Mutating a nanobody against a Desulfovibrio ASCH domain-containing protein

The starting design is a nanobody (VHH) that sits with all three CDRs against an ASCH domain-containing protein from an unclassified Desulfovibrio. The structures and the effects on binding described here are all computational predictions, not measurements.

Target sequence, possibly one domain of the protein: MILPTISIMQPWPYAIFHLGKDFENRSWRLPPQYDGVPVLIHTGKKVDKPGLMYLNLEAGFTIPSDLPLGGIVGFAVFTIQCGRRRTSDWAAHGLHNWPIVASGELPFHPCKGSLGFFKVSYPHPLPEEVYVNRY

Starting nanobody: QVQLVETGGGLVQPGGSLKLSCAASGSISSGGAVGWYRQAPGKQRELVATMLIFDRIKSEDSVKGRFTISRDNAKNTVYLQMNSLKPEDTAVYYCNARTYGQDALDYWGQGTQVTVSS

Computed backbone of the complex, before any changes:
Amino acid sequence: MILPTISIMQPWPYAIFHLGKDFENRSWRLPPQYDGVPVLIHTGKKVDKPGLMYLNLEAGFTIPSDLPLGGIVGFAVFTIQCGRRRTSDWAAHGLHNWPIVASGELPFHPCKGSLGFFKVSYPHPLPEEVYVNRY
Amino acid sequence: QVQLVETGGGLVQPGGSLKLSCAASGSISSGGAVGWYRQAPGKQRELVATMLIFDRIKSEDSVKGRFTISRDNAKNTVYLQMNSLKPEDTAVYYCNARTYGQDALDYWGQGTQVTVSS
Repeated sequence: MILPTISIMQPWPYAIFHLGKDFENRSWRLPPQYDGVPVLIHTGKKVDKPGLMYLNLEAGFTIPSDLPLGGIVGFAVFTIQCGRRRTSDWAAHGLHNWPIVASGELPFHPCKGSLGFFKVSYPHPLPEEVYVNRY
Repeated sequence: QVQLVETGGGLVQPGGSLKLSCAASGSISSGGAVGWYRQAPGKQRELVATMLIFDRIKSEDSVKGRFTISRDNAKNTVYLQMNSLKPEDTAVYYCNARTYGQDALDYWGQGTQVTVSS
């Protein structure tokens, strides 16, 4: 199935799937065509090392050393509207905060990333929550 | 886009107290770190105390038990309560706010002078 996709550096997909991270923070607004639309999460081979050190050493989380890189790792559904925006520990000021209303890990699929939103043909079965939340 | 303005510095006797304030032009992010650094003349800037996600606190050993970091989300303000002040606490105190991730940000205030002297 061909889906819209966005790249997010590790460890932030791990934080979305396992640490309750409920906002993605970007210097640009969520394009309206992706509001409420299931989006694949791609991760490149570059790790956000300052973020990893922050989560592991300062924030008290235990982040696995073998996080997947260089492909699709899951999905998320972003929205333009969220009633709990600005009160989350994961919302960053000075950036556009994209609420995450659904997410989940998916079987790894190696592929190249691109800037912004791009399309990927995902070869594995998708969970029903991906289809139910589509508009 | 976030501006940080420190206030509350000044001259104080040894053993005295001061409360520093850092006012932000918008809500201070909890998805990163916000806190205080200091720089004495001729020295490098050093961490004093920082508040992390879920209100975890990291502070330098030399200020533990004397300095307390706190915040007021309604006022977009972070505080540093400094008690039992010593001459070696004399420095310019800077507020810092930073985020992590794709478009990480790092903001500094202009600093406020703290002088501990007889």

Numbering is sequential along each chain, with no antibody scheme. CDR1 lies along the target loop from Asp89 to His93. CDR2 covers the target helix bearing Tyr54 and Glu58 and reaches nearby Phe61 and Trp90. CDR3 rests a tyrosine among target Trp12, Pro50, Gly51 and Tyr54, then runs past target Arg26 and Ser27. Each mutant is built on the working design, the best so far, and compared with it.

1. The first mutant changes binder Arg56 to Ser and Tyr100 to Asn. Arg56, in CDR2, hydrogen-bonds to the backbone of target Glu58 and touches Ala59, while Tyr100 is the CDR3 tyrosine just described. The pair is predicted to weaken binding greatly. Ser56 only grazes target Glu58, Asn100 keeps only target Trp12, and binder Gly101 loses its backbone hydrogen bond to target Asp48. The shorter side chains probably leave these surfaces uncovered, though their effects cannot be separated.

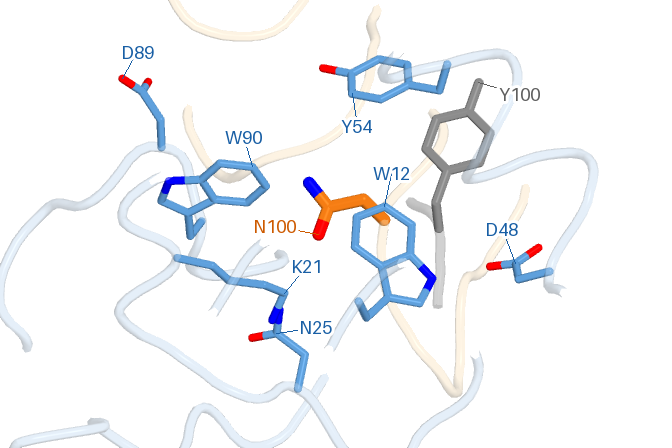
Tyr100 to Asn near target Trp12, Asp48 and Tyr54, with the old side chain gray, the new one orange and target residues blue. In every panel, a dashed line is a polar contact in that particular model; the description keeps to bonds found in a majority of the models.

2. Binder Phe54 goes to Gln, and Gly101 to Arg. Phe54, in CDR2, lies against target Phe61, Asp89 and Trp90, and the Gly101 backbone in CDR3 bonds to target Asp48. The model says this severely weakens the interface. It cannot place the binder reliably, so there are no new contacts to read. Lost aromatic packing and crowding where glycine stood are both plausible causes.

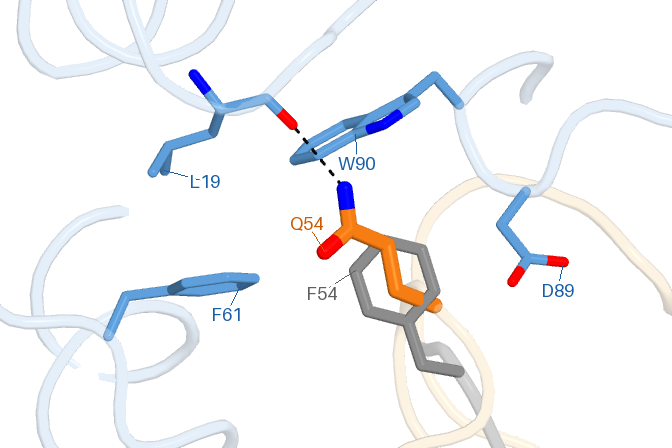
Phe54 to Gln, with target Phe61, Asp89 and Trp90.

3. This mutant combines binder Ile53 to Pro with Asp103 to Gly. Ile53, in CDR2, contacts target Tyr54, Asp89 and Trp90, and its backbone bonds to that tyrosine. Asp103, in CDR3, leans on target Arg26 and hydrogen-bonds to target Ser27. With these mutations, the binder is expected to bind far less tightly. No trustworthy pose emerges. Proline removes a backbone NH and glycine removes a polar side chain, and either could be responsible.

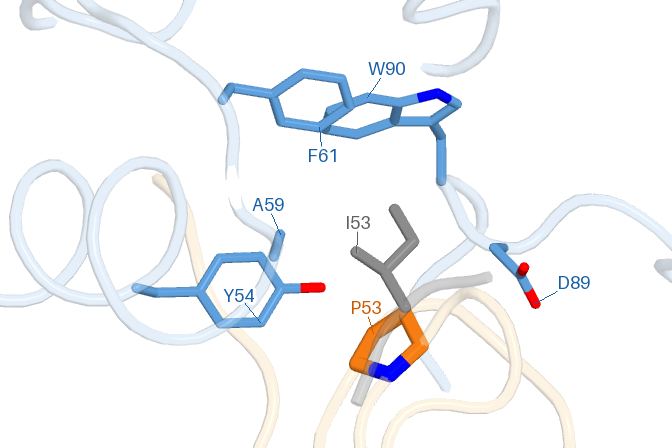
Ile53 to Pro, with target Tyr54, Asp89 and Trp90.

4. Binder Tyr100 to Ser replaces the ring that sits among target Trp12, Pro50, Gly51 and Tyr54. As a variant of the working design, still the starting sequence, it is predicted to be a much weaker binder. Its placement is uncertain, but as a lone mutation it ties the loss to position 100. Serine is presumably too small and polar to cover this largely nonpolar patch.

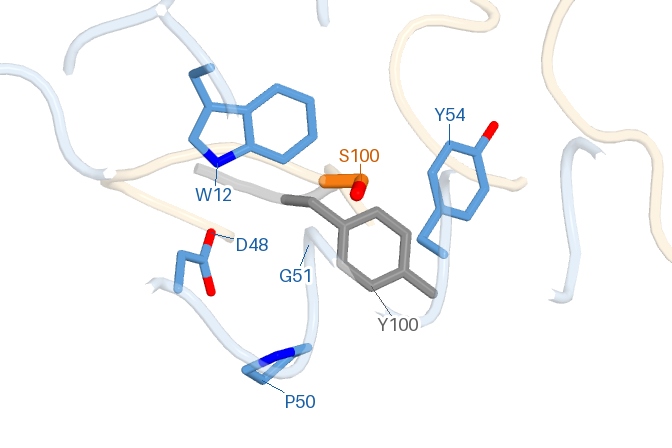
Tyr100 to Ser, with target Trp12, Pro50, Gly51 and Tyr54.

5. Binder Ala33 to Pro alters a CDR1 residue that only brushes target Tyr54. This variant's predicted binding outperforms the working design, and Pro33 is carried forward. The proline rests against target Tyr54. Binder Ser29 gains a hydrogen bond to the target His93 backbone, binder Thr99 reaches that histidine, and the binder Phe54 backbone bonds to target Asp89, although binder Gly32 loses its bond to target Tyr54. Proline may help both by meeting the aromatic ring and by stiffening the loop.

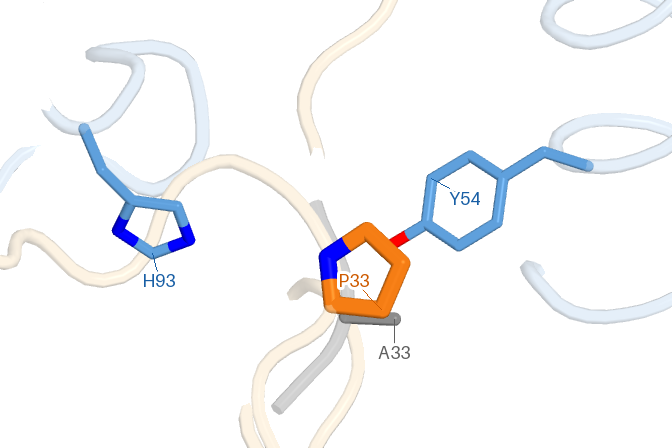
Ala33 to Pro, with target Tyr54 and His93.

6. Neighbors in CDR2 change together, Ile53 to Met and Phe54 to Arg. Ile53 now touches target Tyr54, Ala59, Asp89 and Trp90, and Phe54 touches target Phe61, Asp89 and Trp90. The pair improves computed binding, and both join the working design. Met53 keeps the isoleucine's contacts and adds target Phe61. Arg54 gives up packing against target Asp89 and Trp90, but retains Phe61 and the backbone bond to Asp89, and adds hydrogen bonds to the target backbone at Ala59 and Gly60. Flexible methionine may fill the nonpolar space while arginine serves carbonyls at the helix end, but neither can be credited alone.

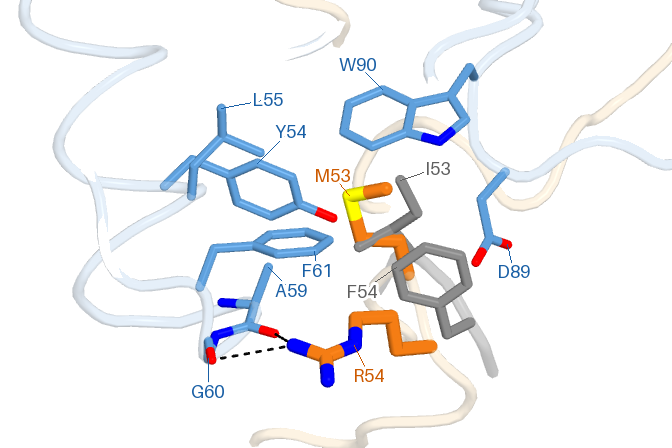
Ile53 to Met and Phe54 to Arg, with target Tyr54, Ala59, Gly60, Phe61, Asp89 and Trp90.

7. Binder Ser27 to Pro changes a CDR1 residue that by now only skims target Arg86, His93 and Gly94. The model says the interface is about as strong as before, so the working design keeps serine. Pro27 hardly meets target His93, while binder Ser30 picks up contact with target Asp89 and a bond to the Ser88 backbone. Position 27 seems to contribute little in this pose.

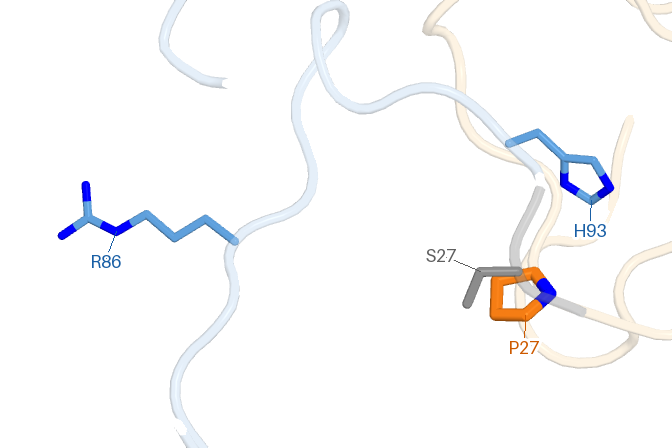
Binder Ser27 to Pro, with target Arg86 and His93.

8. Binder Ser27 goes to Asp, and Leu52 to Phe. The serine is at the edge of the interface, whereas Leu52, in CDR2, lies against target Tyr54 and Glu58. With this pair, the binder is expected to bind less tightly. The Asp27 backbone bonds to target His93 and Phe52 keeps the leucine's partners, but binder Arg54 loses its backbone bond to target Asp89. The bulkier ring may nudge CDR2, though the new charge could also matter.

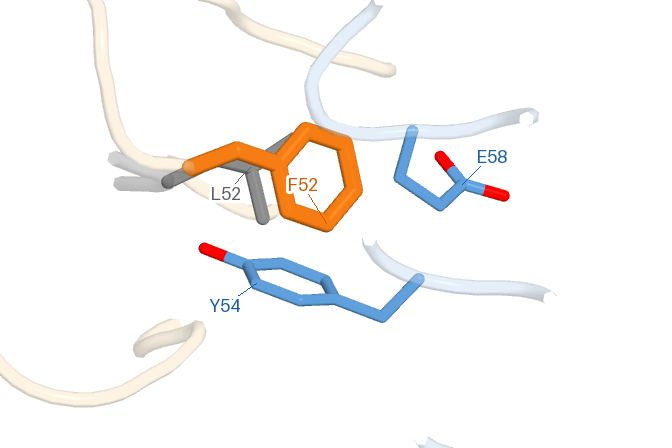
Leu52 to Phe, with target Tyr54 and Glu58.

9. Binder Tyr100 to Phe removes the hydroxyl from the ring facing target Trp12, Pro50, Gly51 and Tyr54. This variant is predicted to be about as effective a binder as the working design, and tyrosine stays. Phe100 holds the same contacts. Set beside the serine mutant, this suggests that the ring does the work and the hydroxyl is dispensable.

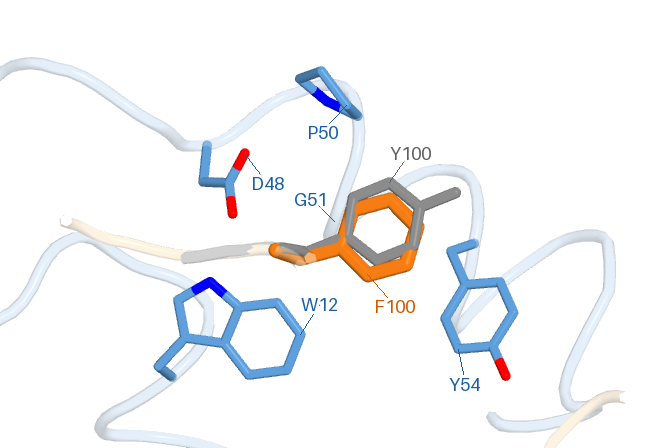
Tyr100 to Phe, with target Trp12, Pro50, Gly51 and Tyr54.

10. Binder Ser29 to Tyr enlarges a CDR1 residue that hydrogen-bonds to the backbone of target Ala91. The variant's modelled binding roughly parallels the working design, which is retained. Tyr29 loses that bond, but leans on target Arg86 and bonds through its backbone to target His93. It looks like an even trade.

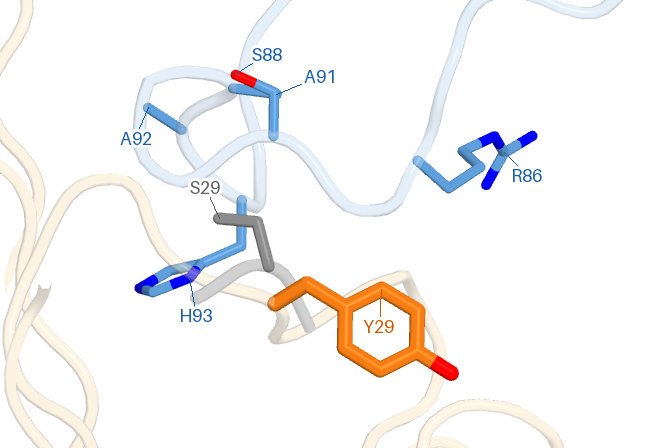
Ser29 to Tyr, with target Arg86, Ala91 and His93.

11. Binder Arg98 to Phe changes a residue at the base of CDR3 that scarcely reaches target His93. The mutation is predicted to weaken binding sharply. Phe98 is similarly remote from the histidine. Binder Gln102 loses target Ile8 and binder Leu105 loses target Gly94, while binder Ser29 and Tyr107 gain packing against target Ala91 and Gly94, respectively. These shifts do not explain so large a drop, but arginine may support the shape of CDR3.

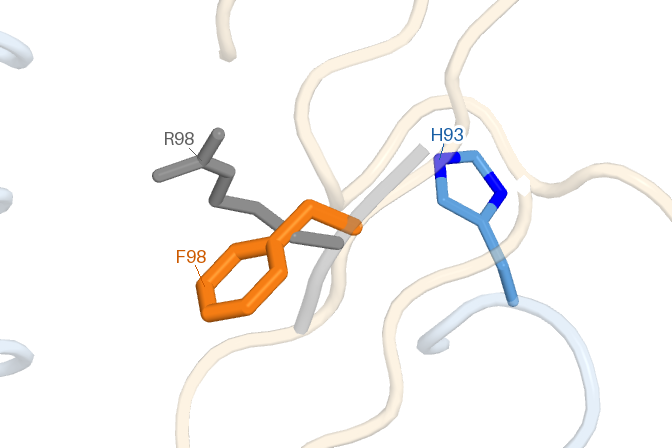
Arg98 to Phe, with target His93.

12. Binder Leu105 to Met swaps a CDR3 side chain resting on target Gly94 and Leu95. The model says this strengthens the interface, and Met105 enters the working design. The methionine itself only grazes target Leu95, but binder Gln1 gains a backbone-to-backbone hydrogen bond with target Gly94, and binder Ser29 settles against target His93. The benefit may be indirect, with an unbranched side chain letting other parts of the binder approach this loop.

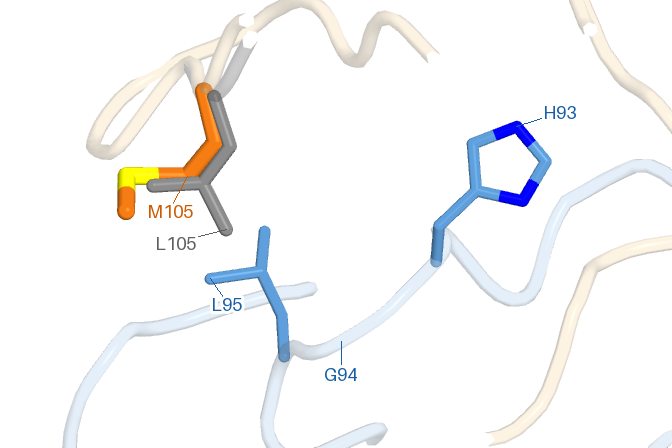
Leu105 to Met, with target His93, Gly94 and Leu95.

13. Binder Arg54 goes to Val, and Gln102 to Asn. Arg54 bonds to target Ala59, Gly60 and Asp89 and touches Phe61. Gln102, in CDR3, contacts target Met9 and Arg26 and bonds to the Met9 backbone. With both mutations, binding is expected to be less tight. Asn102 preserves the glutamine's contacts, but Val54 keeps only the backbone bond to target Asp89. Packing also disappears between binder Ser29 and target Ala92 and His93, and between binder Lys58 and target Glu58. Valine's short reach is the likelier cause, though it is not tested alone.

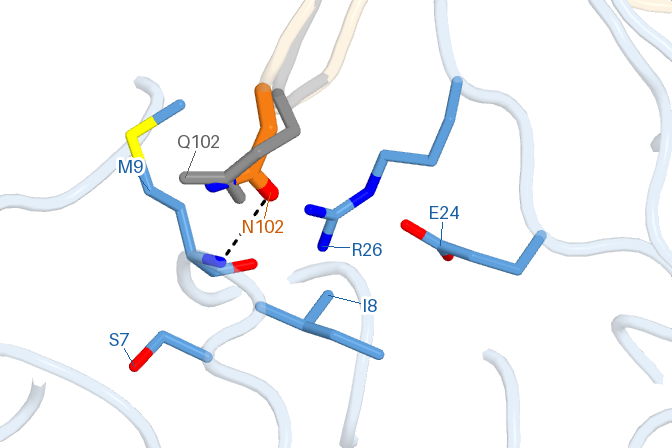
Gln102 to Asn, with target Ile8, Met9 and Arg26.

14. This mutant pairs binder Ser27 to Pro with Leu52 to Ala. Ser27 lightly touches the target loop around His93, and Leu52 meets target Tyr54 and Glu58. The variant is predicted to be a weaker binder than the working design. Pro27 stays marginal and Ala52 still reaches the leucine's partners, but binder Gln1 loses its bond to target Gly94, and binder Ser29 its packing against target Ala92 and His93. Since Pro27 is tolerated in mutant 7, suspicion falls on the smaller alanine, although that comparison predates Met105.

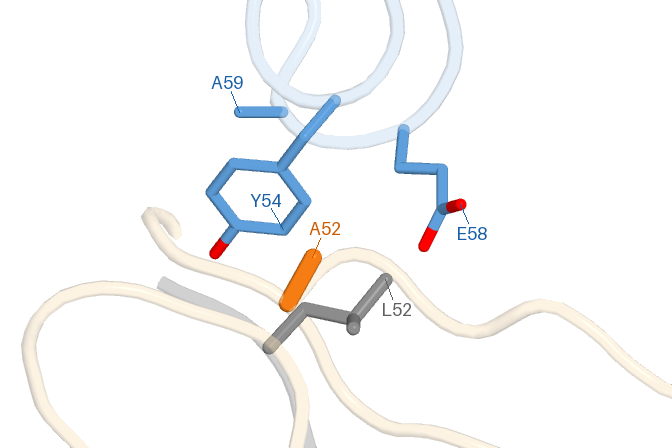
Leu52 to Ala, with target Tyr54, Glu58 and Ala59.

15. Binder Arg54 to Pro replaces the residue whose side chain reaches target Ala59, Gly60 and Phe61 and whose backbone bonds to target Asp89. This variant's computed binding falls far below the working design. Pro54 makes only glancing contact with target Ala59 and Asp89. Binder Met53 comes away from target Ala59, and binder Ser29 no longer packs against target Ala92 and His93. Unlike valine, proline has no backbone NH to offer, so it probably costs the Asp89 bond on top of the side-chain contacts.

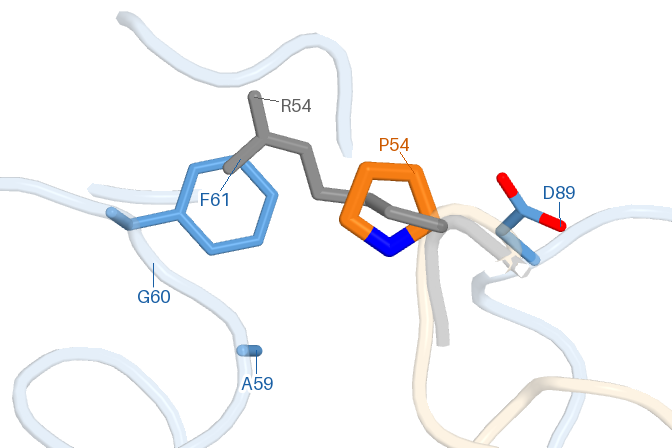
Arg54 to Pro, with target Ala59, Gly60, Phe61 and Asp89.

16. Binder Ser30 goes to Trp, and Leu52 to Ala. Ser30, in CDR1, hydrogen-bonds to target Asp89 and the Thr87 backbone, while Leu52 lies on target Tyr54 and Glu58. The pair weakens predicted binding. Trp30 rests on target Asp89 without the serine's bonds, and Ala52 keeps the leucine's partners. The backbones of binder Ser25 and Ser27 now bond to target His93 in place of binder Ser29. Binder Gln1 loses target Gly94, and binder Arg56 trades its bond to target Ala59 for contact with Gly60. Lost polar bonds, thinner packing at position 52, or both could be to blame.

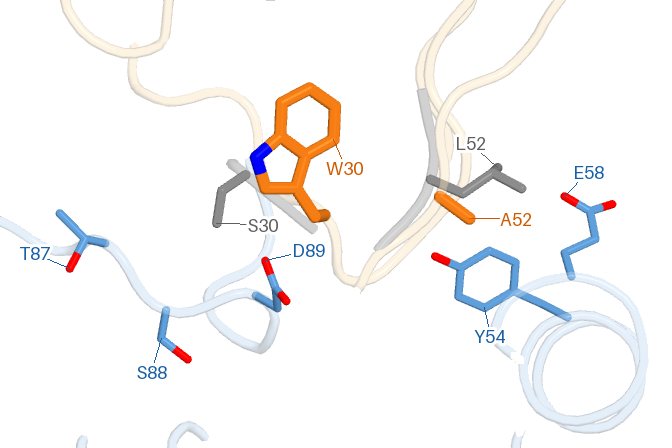
Ser30 to Trp and Leu52 to Ala, with target Tyr54, Glu58, Thr87 and Asp89.

The best design overall is mutant 12, carrying Ala33 to Pro, Ile53 to Met, Phe54 to Arg and Leu105 to Met. It is predicted to bind far better than the start, and its interface is modelled with confidence.

Final nanobody: QVQLVETGGGLVQPGGSLKLSCAASGSISSGGPVGWYRQAPGKQRELVATMLMRDRIKSEDSVKGRFTISRDNAKNTVYLQMNSLKPEDTAVYYCNARTYGQDAMDYWGQGTQVTVSS

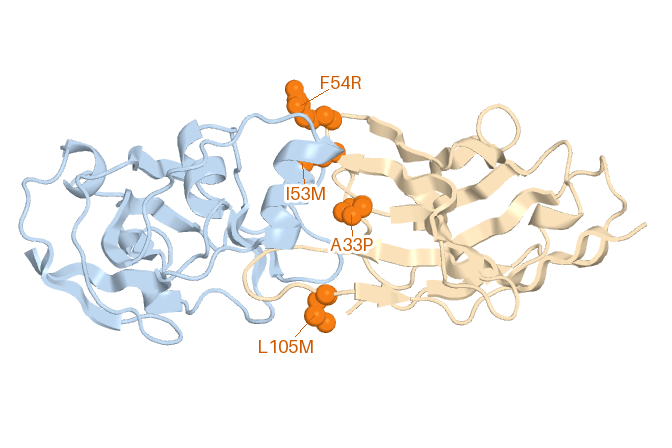
The final complex, with the target pale blue, the binder pale orange and side chains that differ from the start as orange spheres.

The predictions favor a binder that surrounds target Tyr54 while holding the target loop from Asp89 to Gly94. That means an aromatic ring at binder position 100, where Tyr and Phe serve about equally, and proline at 33. In CDR2 they favor Met53 and Arg54 as a pair, a flexible nonpolar side chain beside a long hydrogen-bond donor with its backbone NH available. Methionine is preferred to leucine at binder position 105, apparently for indirect reasons. Binder positions 27 and 29 have some latitude, accepting Pro and Tyr respectively.

The clearest things to avoid in the binder, by these predictions, are a small polar residue at 100, proline at 54, and phenylalanine in place of Arg98, even though that arginine hardly meets the target. Binder Ser30, Leu52, Arg56, Gly101, Gln102 and Asp103 are sensible to keep, but the evidence is softer because each is changed only alongside another mutation.